# A helical minibinder on the surface of a cupin domain

The surface covered by this binder is a patch of β-strands, rich in nonpolar side chains and bordered by loops that carry several acidic residues. It belongs to an (S)-ureidoglycine aminohydrolase cupin domain-containing protein from Pseudomonadota.

Target sequence: MAIKKFGTYKAPNVAPITEDLDWWTPVEGKPTMKTWIENATADGQYLTGYWEATPGSYRVTYGVDEFIHMFEGKVTLTADGEAPQHFQAGDTFQIEKGWTGIWKTEETVRKCFAIRVS

Starting minibinder, 72 residues: DSREYRVALAYLALKVAGSMGADFDPELLNRLASVVRRKRLDPSEVYRRVKTFIKRGDFEGIERFVDELARQ

In silico complex, binder last:
């Protein structure tokens, strides 16, 4: 099949993974996340879908590049030793492999993503 | 492969890459994912084994584990 139609970010076509990604370490509040992998290539190396996170902070190191578009919410991303950067609904950005810092969800985030693992 | 299996394989790849962070080796991950898919192994069970190696920093152990899976 050459074209894969997703659900919407409010009504994804797949069940969420409701456990936190285990290299994301909670450091403030009681954040939770949900991940919907709407599609993956046969080799498992290119993932696309939706993600939700509730308010709170995680410490994370990115082992992958991630493309992000935010539908809802507010987040503050603070790389180690750097000034915080703020993103909100409507923003599009990329986090590159090696980025290490704090992901602070200030208002519940709903986003789509694309990740090529290798 | 079913959609559910492709998703599980992708989730394994993501978790391994994320857990290894800066130490991530794309070639090792590609070999792991390939063996898991070829042998129709359960990606979540494979991750449980790999996770223990990652937490110990035993990357040579991951390589031996992948070689073992390839021989089954």
């Amino acid at each position: 099949m050459a074209i894969k139609k997703f659900g919407t970010y409010k009504a994804p076509n797949v069940a969420p993974i409701t456990e936190d990604l285990d290299w994301w370490t909670p450091v403030e509040g009681k954040p939770t996340m949900k991940t919907w992998i709407e599609n993956a290539t046969a080799d498992g190396q290119y993932l696309t879908g939706y993600w939700e996170a509730t308010p709170g902070s995680y410490r994370v190191t990115y082992g992958v590049d991630e493309f992000i578009h935010m539908f809802e919410g507010k987040v503050t991303l603070t790389a180690d030793g750097e000034a915080p950067q703020h993103f909100q609904a409507g923003d599009t950005f990329q986090i590159e492999k090696g980025w290490t810092g704090i992901w602070k969800t200030e208002e519940t985030v709903r986003k789509c993503f694309a990740i090529r693992v290798s | 492969d079913s959609r559910e299996y492709r998703v599980a394989l992708a989730y394994l790849a993501l978790k391994v890459a994320g857990s290894m962070g800066a130490d991530f080796d794309p070639e090792l991950l590609n070999r792991l994912a390939s063996v898991v898919r070829r042998k129709r192994l359960d990606p979540s069970e494979v991750y449980r084994r790999v996770k223990t190696f990652i937490k110990r920093g035993d990357f040579e152990g991951i390589e031996r584990f992948v070689d073992e899976l390839a021989r089954q």

All structures and outcomes here come from computation, and no affinity has been measured. Each trial mutates the baseline, the best binder design so far, and is compared with it.

At the start, binder helix 1 lies across target Ile37, Leu47, Ile115 and Trp23. Helix 2 meets target Ala42, Val117 and Ser118, while helix 3 reaches target Asp22.

## Helices 1 and 2 along the target's loops

Trial 1 considers p.Ala17Thr/p.Ala33Ser, and predicted affinity falls. In helix 1, Ala17 only grazes target Gly63, Val64 and Val117, whereas threonine rests against both valines. Position 33 in helix 2 stays marginal. Binder Arg6 loses its hydrogen bond to the target Ala40 backbone, and binder Leu9 and Ala10 leave target Gly44, suggesting that the helix sits less well overall.

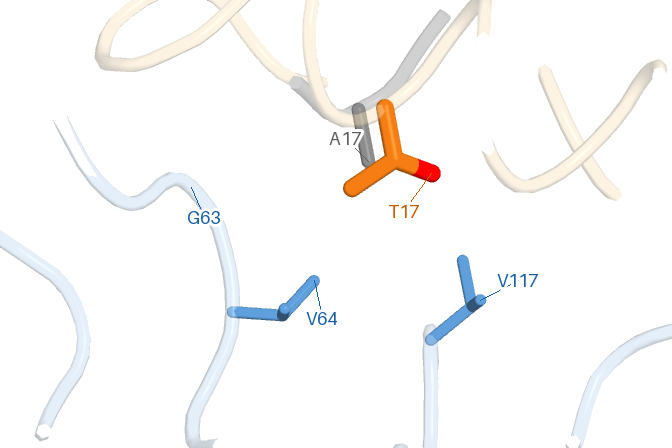
Mutation p.Ala17Thr, with the old side chain in gray, the new one in orange, and target Gly63, Val64 and Val117 in blue. Each close-up shows one of several predicted models, with close polar atoms joined by dashes; the text counts only contacts that most of the models share.

Trial 2, p.Arg3Tyr/p.Ala17Asp, is flagged by prediction as probably looser than the baseline. Early in helix 1, tyrosine trades arginine's hydrogen bond to the target Glu38 backbone for one to the Ile37 backbone, and meets target Val14. Binder Asp17 lies against target Val117. A carboxylate beside a nonpolar group may be costly, although neither mutation is tested alone.

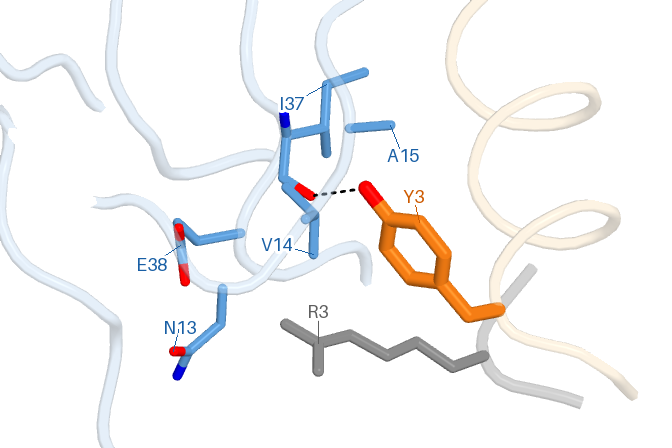
Mutation p.Arg3Tyr with target Val14, Ile37 and Glu38.

Swapping in p.Arg37His in trial 3 is expected to leave a weaker binder. Arginine reaches from helix 2 to target Ala42, but histidine finds no lasting partner, and binder Leu9 leaves target Gly44. The shorter side chain probably cannot span the gap.

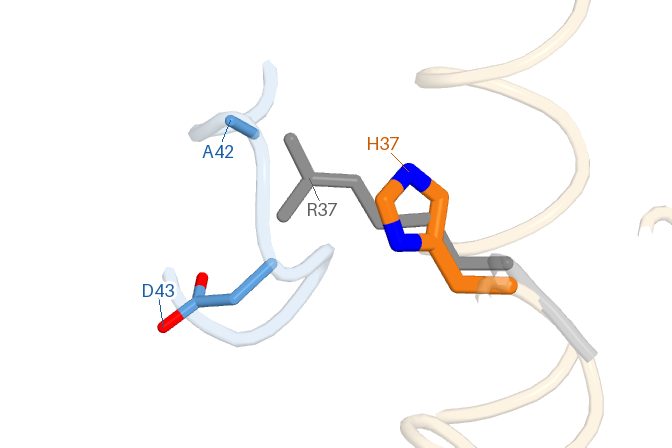
Mutation p.Arg37His with target Ala42 and Asp43.

In trial 4, p.Leu9Gly/p.Tyr11Leu is predicted to weaken binding greatly. In baseline helix 1, Leu9 covers target Gly44, while Tyr11 lies among target Ile17, Leu21 and Ile37 and hydrogen-bonds to Glu19. The mutant cannot be placed reliably. Losing the ring and its hydroxyl could be responsible, as could putting flexible glycine into a helix.

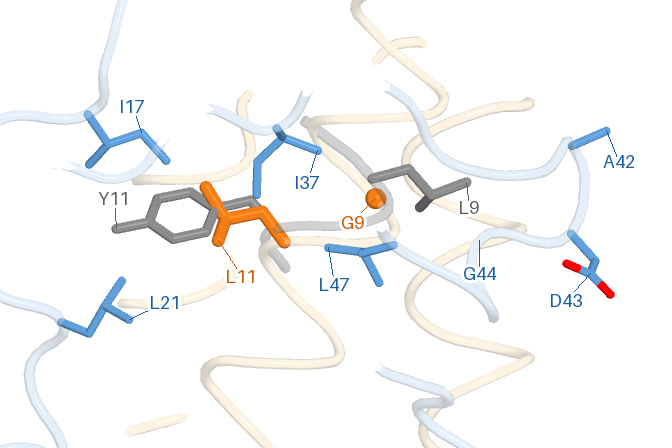
Mutations p.Leu9Gly/p.Tyr11Leu with target Ile17, Leu21, Ile37 and Gly44.

Consider p.Pro26Arg/p.Arg37Ile, trial 5: modelled affinity is lowered. In helix 2, Arg26 settles against target Ser118, which proline only brushes, but Ile37 scarcely reaches target Ala42. This echoes the histidine result, though position 26 may share the cost.

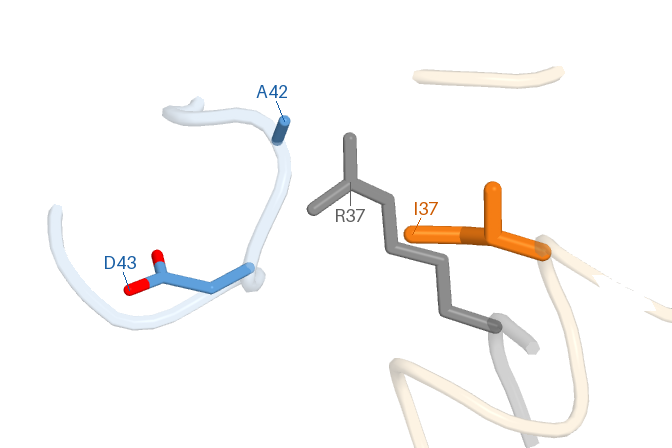
Mutation p.Arg37Ile with target Ala42 and Asp43.

Trial 6, p.Ala17Glu/p.Gly18Gln, is computed to be much looser than the baseline. The small originals in helix 1 skim the target, Ala17 near its Val64 and Gly18 near its Trp23 and Thr61. No dependable arrangement emerges for the mutant, so crowding by the long polar replacements is only an inference.

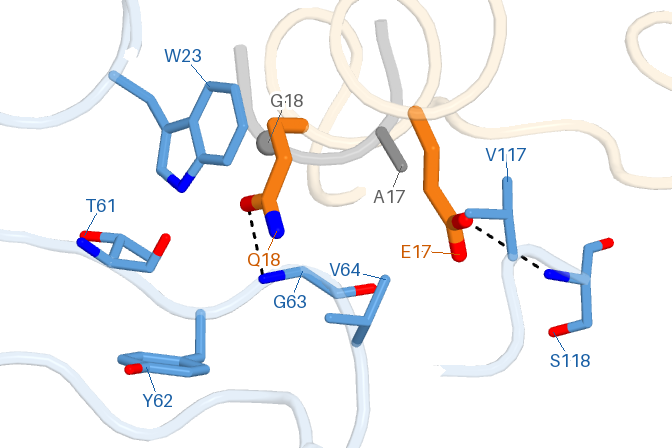
Mutations p.Ala17Glu/p.Gly18Gln with target Trp23, Thr61, Val64 and Val117.

## Around target Asp22 and Trp23

Introducing p.Tyr47Phe in trial 7 gives a weaker predicted binder. Tyr47 in helix 3 hydrogen-bonds to target Asp22, whereas phenylalanine hardly meets it. Only the hydroxyl is removed, so that bond appears to matter, even though binder Arg37 gains one to the target Ala42 backbone.

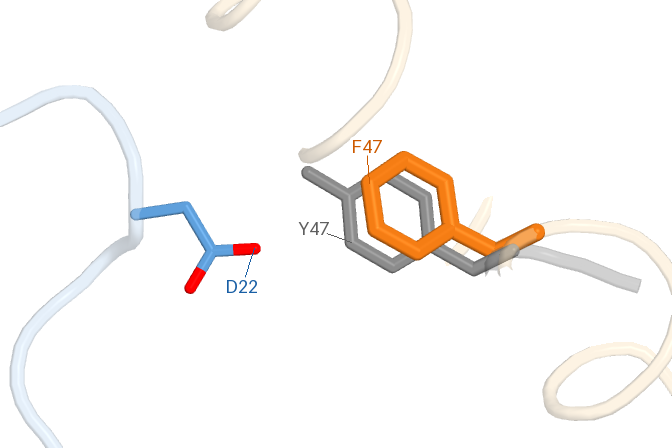
Mutation p.Tyr47Phe with target Asp22.

In trial 8, p.Gly18Leu is predicted to weaken binding severely. Glycine makes glancing contact with target Trp23 and Thr61, and the leucine variant yields no trustworthy complex. Together with trial 6, this suggests too little room for a large side chain, polar or nonpolar.

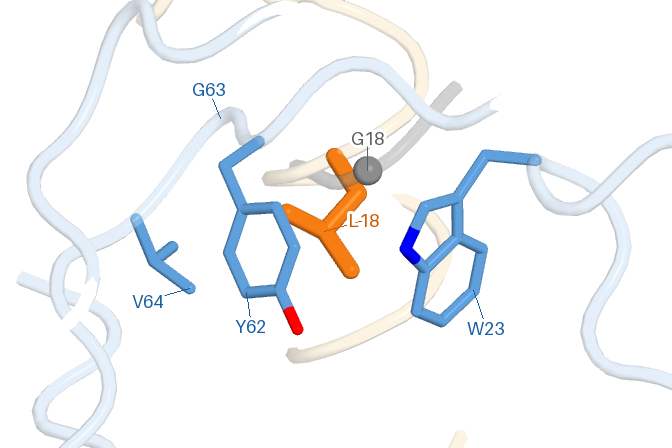
Mutation p.Gly18Leu with target Trp23, Tyr62, Gly63 and Val64.

## The contact face of helix 1

Trial 9 considers p.Ala13Gly, which lowers predicted affinity. The alanine methyl rests on target Val117. Glycine nearly gives up that contact, and binder Leu9 loses target Gly44. Reduced packing and a more flexible helix are both plausible causes.

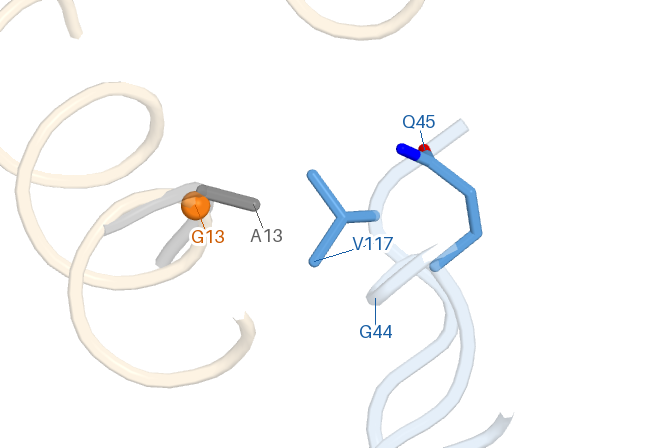
Mutation p.Ala13Gly with target Gly44, Gln45 and Val117.

Trial 10, p.Tyr11Trp, is flagged by prediction as probably tighter than the baseline. Tryptophan keeps tyrosine's contacts with target Ile17, Leu21 and Ile37 and the hydrogen bond to Glu19, and adds packing against Thr35 and Glu19. Binder Leu14 gains target Leu21 and Val64, and binder Leu9 gains target Asp43, although binder Lys15 leaves target Trp23. The indole seems to fill this patch better while still supplying a hydrogen-bond donor. The mutation is carried forward.

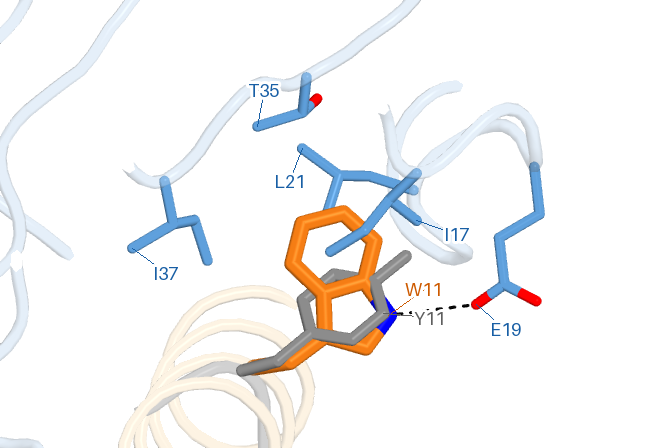
Mutation p.Tyr11Trp with target Ile17, Glu19, Leu21, Thr35 and Ile37.

Swapping in p.Val7Ile/p.Ser19Leu in trial 11 is expected to leave a stronger binder. Isoleucine retains valine's contact with target Ile37 and extends to Val14. Binder Leu19, like serine, only brushes target Asp22 and Trp23. Binder Arg3 and Phe24 also gain target Val14 and Ser118, respectively. Wider nonpolar coverage may explain the result, but the credit cannot be divided. Both mutations join the baseline.

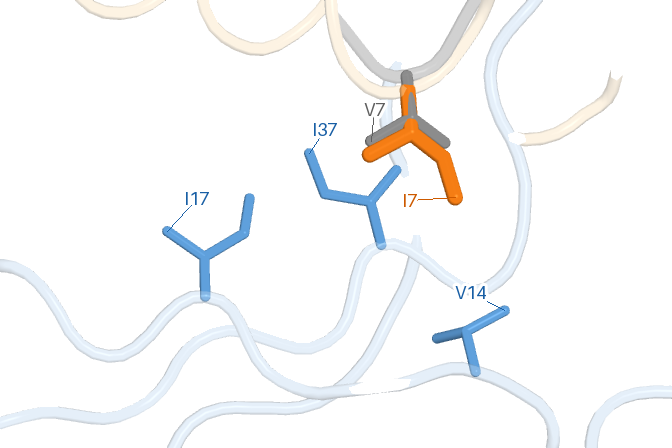
Mutation p.Val7Ile with target Val14, Ile17 and Ile37.

In trial 12, p.Leu14Trp is predicted to weaken binding. Leucine nests among target Leu21, Trp23, Leu47, Val64 and Ile115. Tryptophan reaches target Thr35 and Phe113 but loses Val64, and the newly gained contacts of binder Arg3 and Phe24 disappear. The bulky ring may shift the binder's seating.

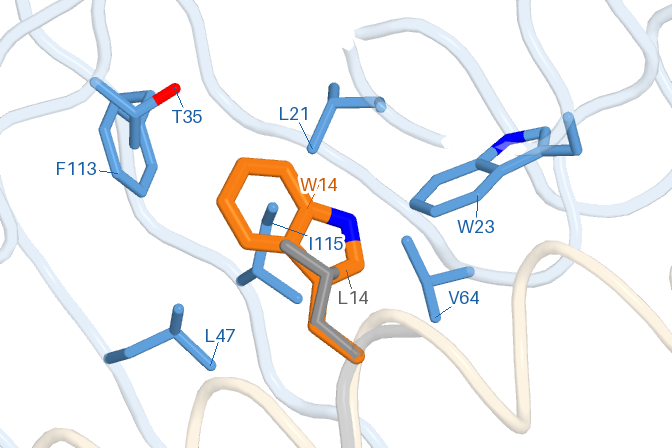
Mutation p.Leu14Trp with target Trp23, Thr35, Leu47, Val64 and Phe113.

Consider p.Leu14Phe/p.Leu29Ile, trial 13: modelled affinity drops sharply. Binder Phe14 lacks leucine's contact with target Val64, and Ile29 in helix 2 only grazes target Val117, where leucine sits firmly. Binder Trp11 loses its hydrogen bond to target Glu19, and binder Leu9 leaves target Asp43 and Gly44. Both mutations preserve hydrophobicity, so shape is the likely problem.

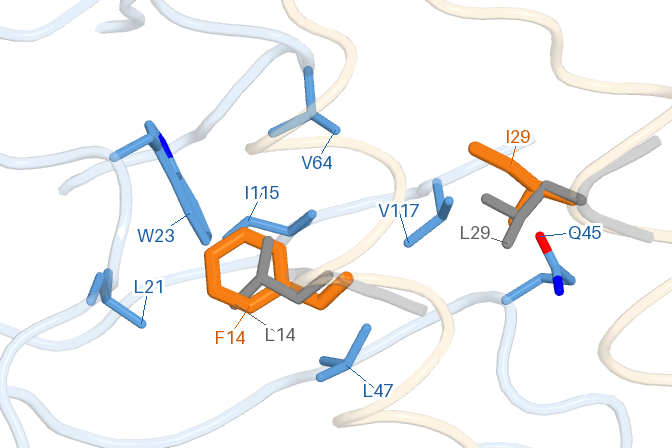
Mutations p.Leu14Phe/p.Leu29Ile with target Trp23, Leu47, Val64 and Val117.

Trial 14, p.Leu14Phe alone, is computed to be looser than the baseline. Phenylalanine keeps all of leucine's partners, yet the bond from binder Trp11 to target Glu19 again breaks, suggesting that the ring displaces its neighbours. The loss is smaller than in trial 13, implying that p.Leu29Ile adds a penalty there.

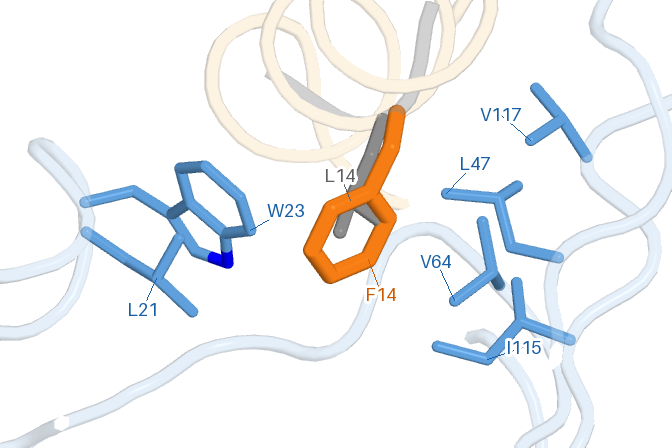
Mutation p.Leu14Phe with target Leu21, Trp23, Leu47, Val64 and Ile115.

Introducing p.Ala13Leu/p.Lys15Arg in trial 15 gives a stronger predicted binder. Position 13 shifts its packing from target Val117 to Gly44, and arginine keeps the salt bridge that lysine makes to target Glu19 in the current baseline. Binder Trp11 loses its packing against that glutamate. These contacts do not clearly explain the gain, and neither mutation is isolated. Both are carried forward.

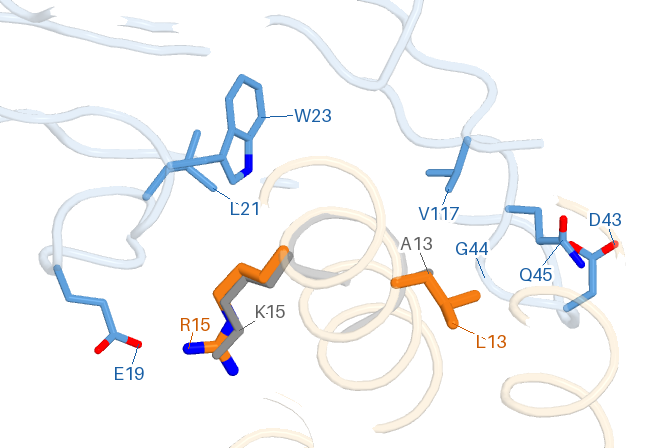
Mutations p.Ala13Leu/p.Lys15Arg with target Glu19, Gly44 and Val117.

## The rim near target Lys4

In trial 16, p.Arg6Ala is predicted to leave binding about unchanged. Arg6 in helix 1 hydrogen-bonds to the target Ala40 backbone and lies against Ala42, but also approaches the positive charge of target Lys4. Alanine simply rests on target Ala40. Lost contacts and relieved repulsion may cancel, and the baseline keeps arginine.

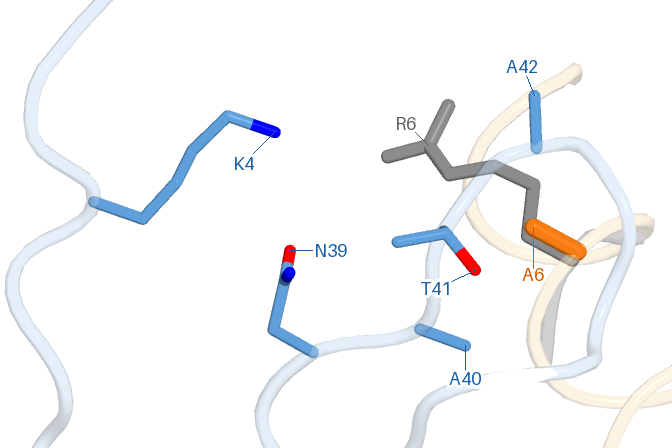
Mutation p.Arg6Ala with target Lys4, Ala40 and Ala42.

## The interface as a whole

The best design carries p.Val7Ile/p.Tyr11Trp/p.Ala13Leu/p.Lys15Arg/p.Ser19Leu. Its interface is modelled with confidence, and it is predicted to bind far better than the starting design.

Final sequence: DSREYRIALAWLLLRVAGLMGADFDPELLNRLASVVRRKRLDPSEVYRRVKTFIKRGDFEGIERFVDELARQ

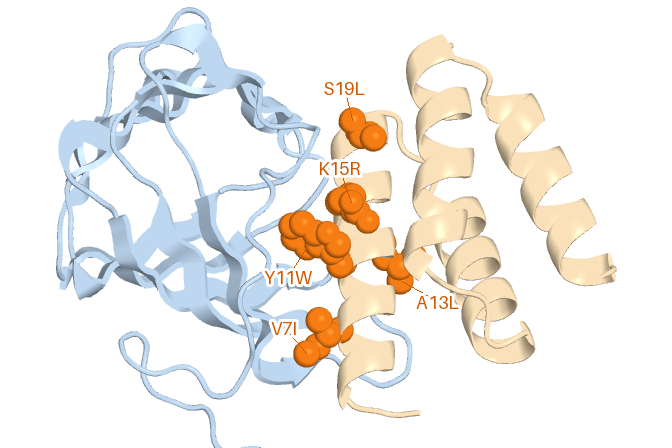
The final complex, with the target in pale blue, the binder in pale orange, and side chains that differ from the start as orange spheres.

The predictions favor a nonpolar face on binder helix 1 with size matched to each site: tryptophan at 11 for packing and a hydrogen bond to target Glu19, but leucine rather than an aromatic ring at 14. Binder Ile7 with Leu19, and Leu13 with Arg15, are favored as pairs. In the final model, binder Leu19 lies against target Asp22 and Trp23.

Around that face, the predictions favor keeping binder Leu29 against target Val117, the long Arg37 beside target Ala42, and the Tyr47 hydroxyl on target Asp22, which also pairs with binder Lys51. Binder position 6 accepts arginine or alanine. The changes to avoid are glycine at 13 and, especially, bulk at 18. Larger polar residues at 17 and glycine at 9 also look unfavorable, though they appear only alongside other mutations.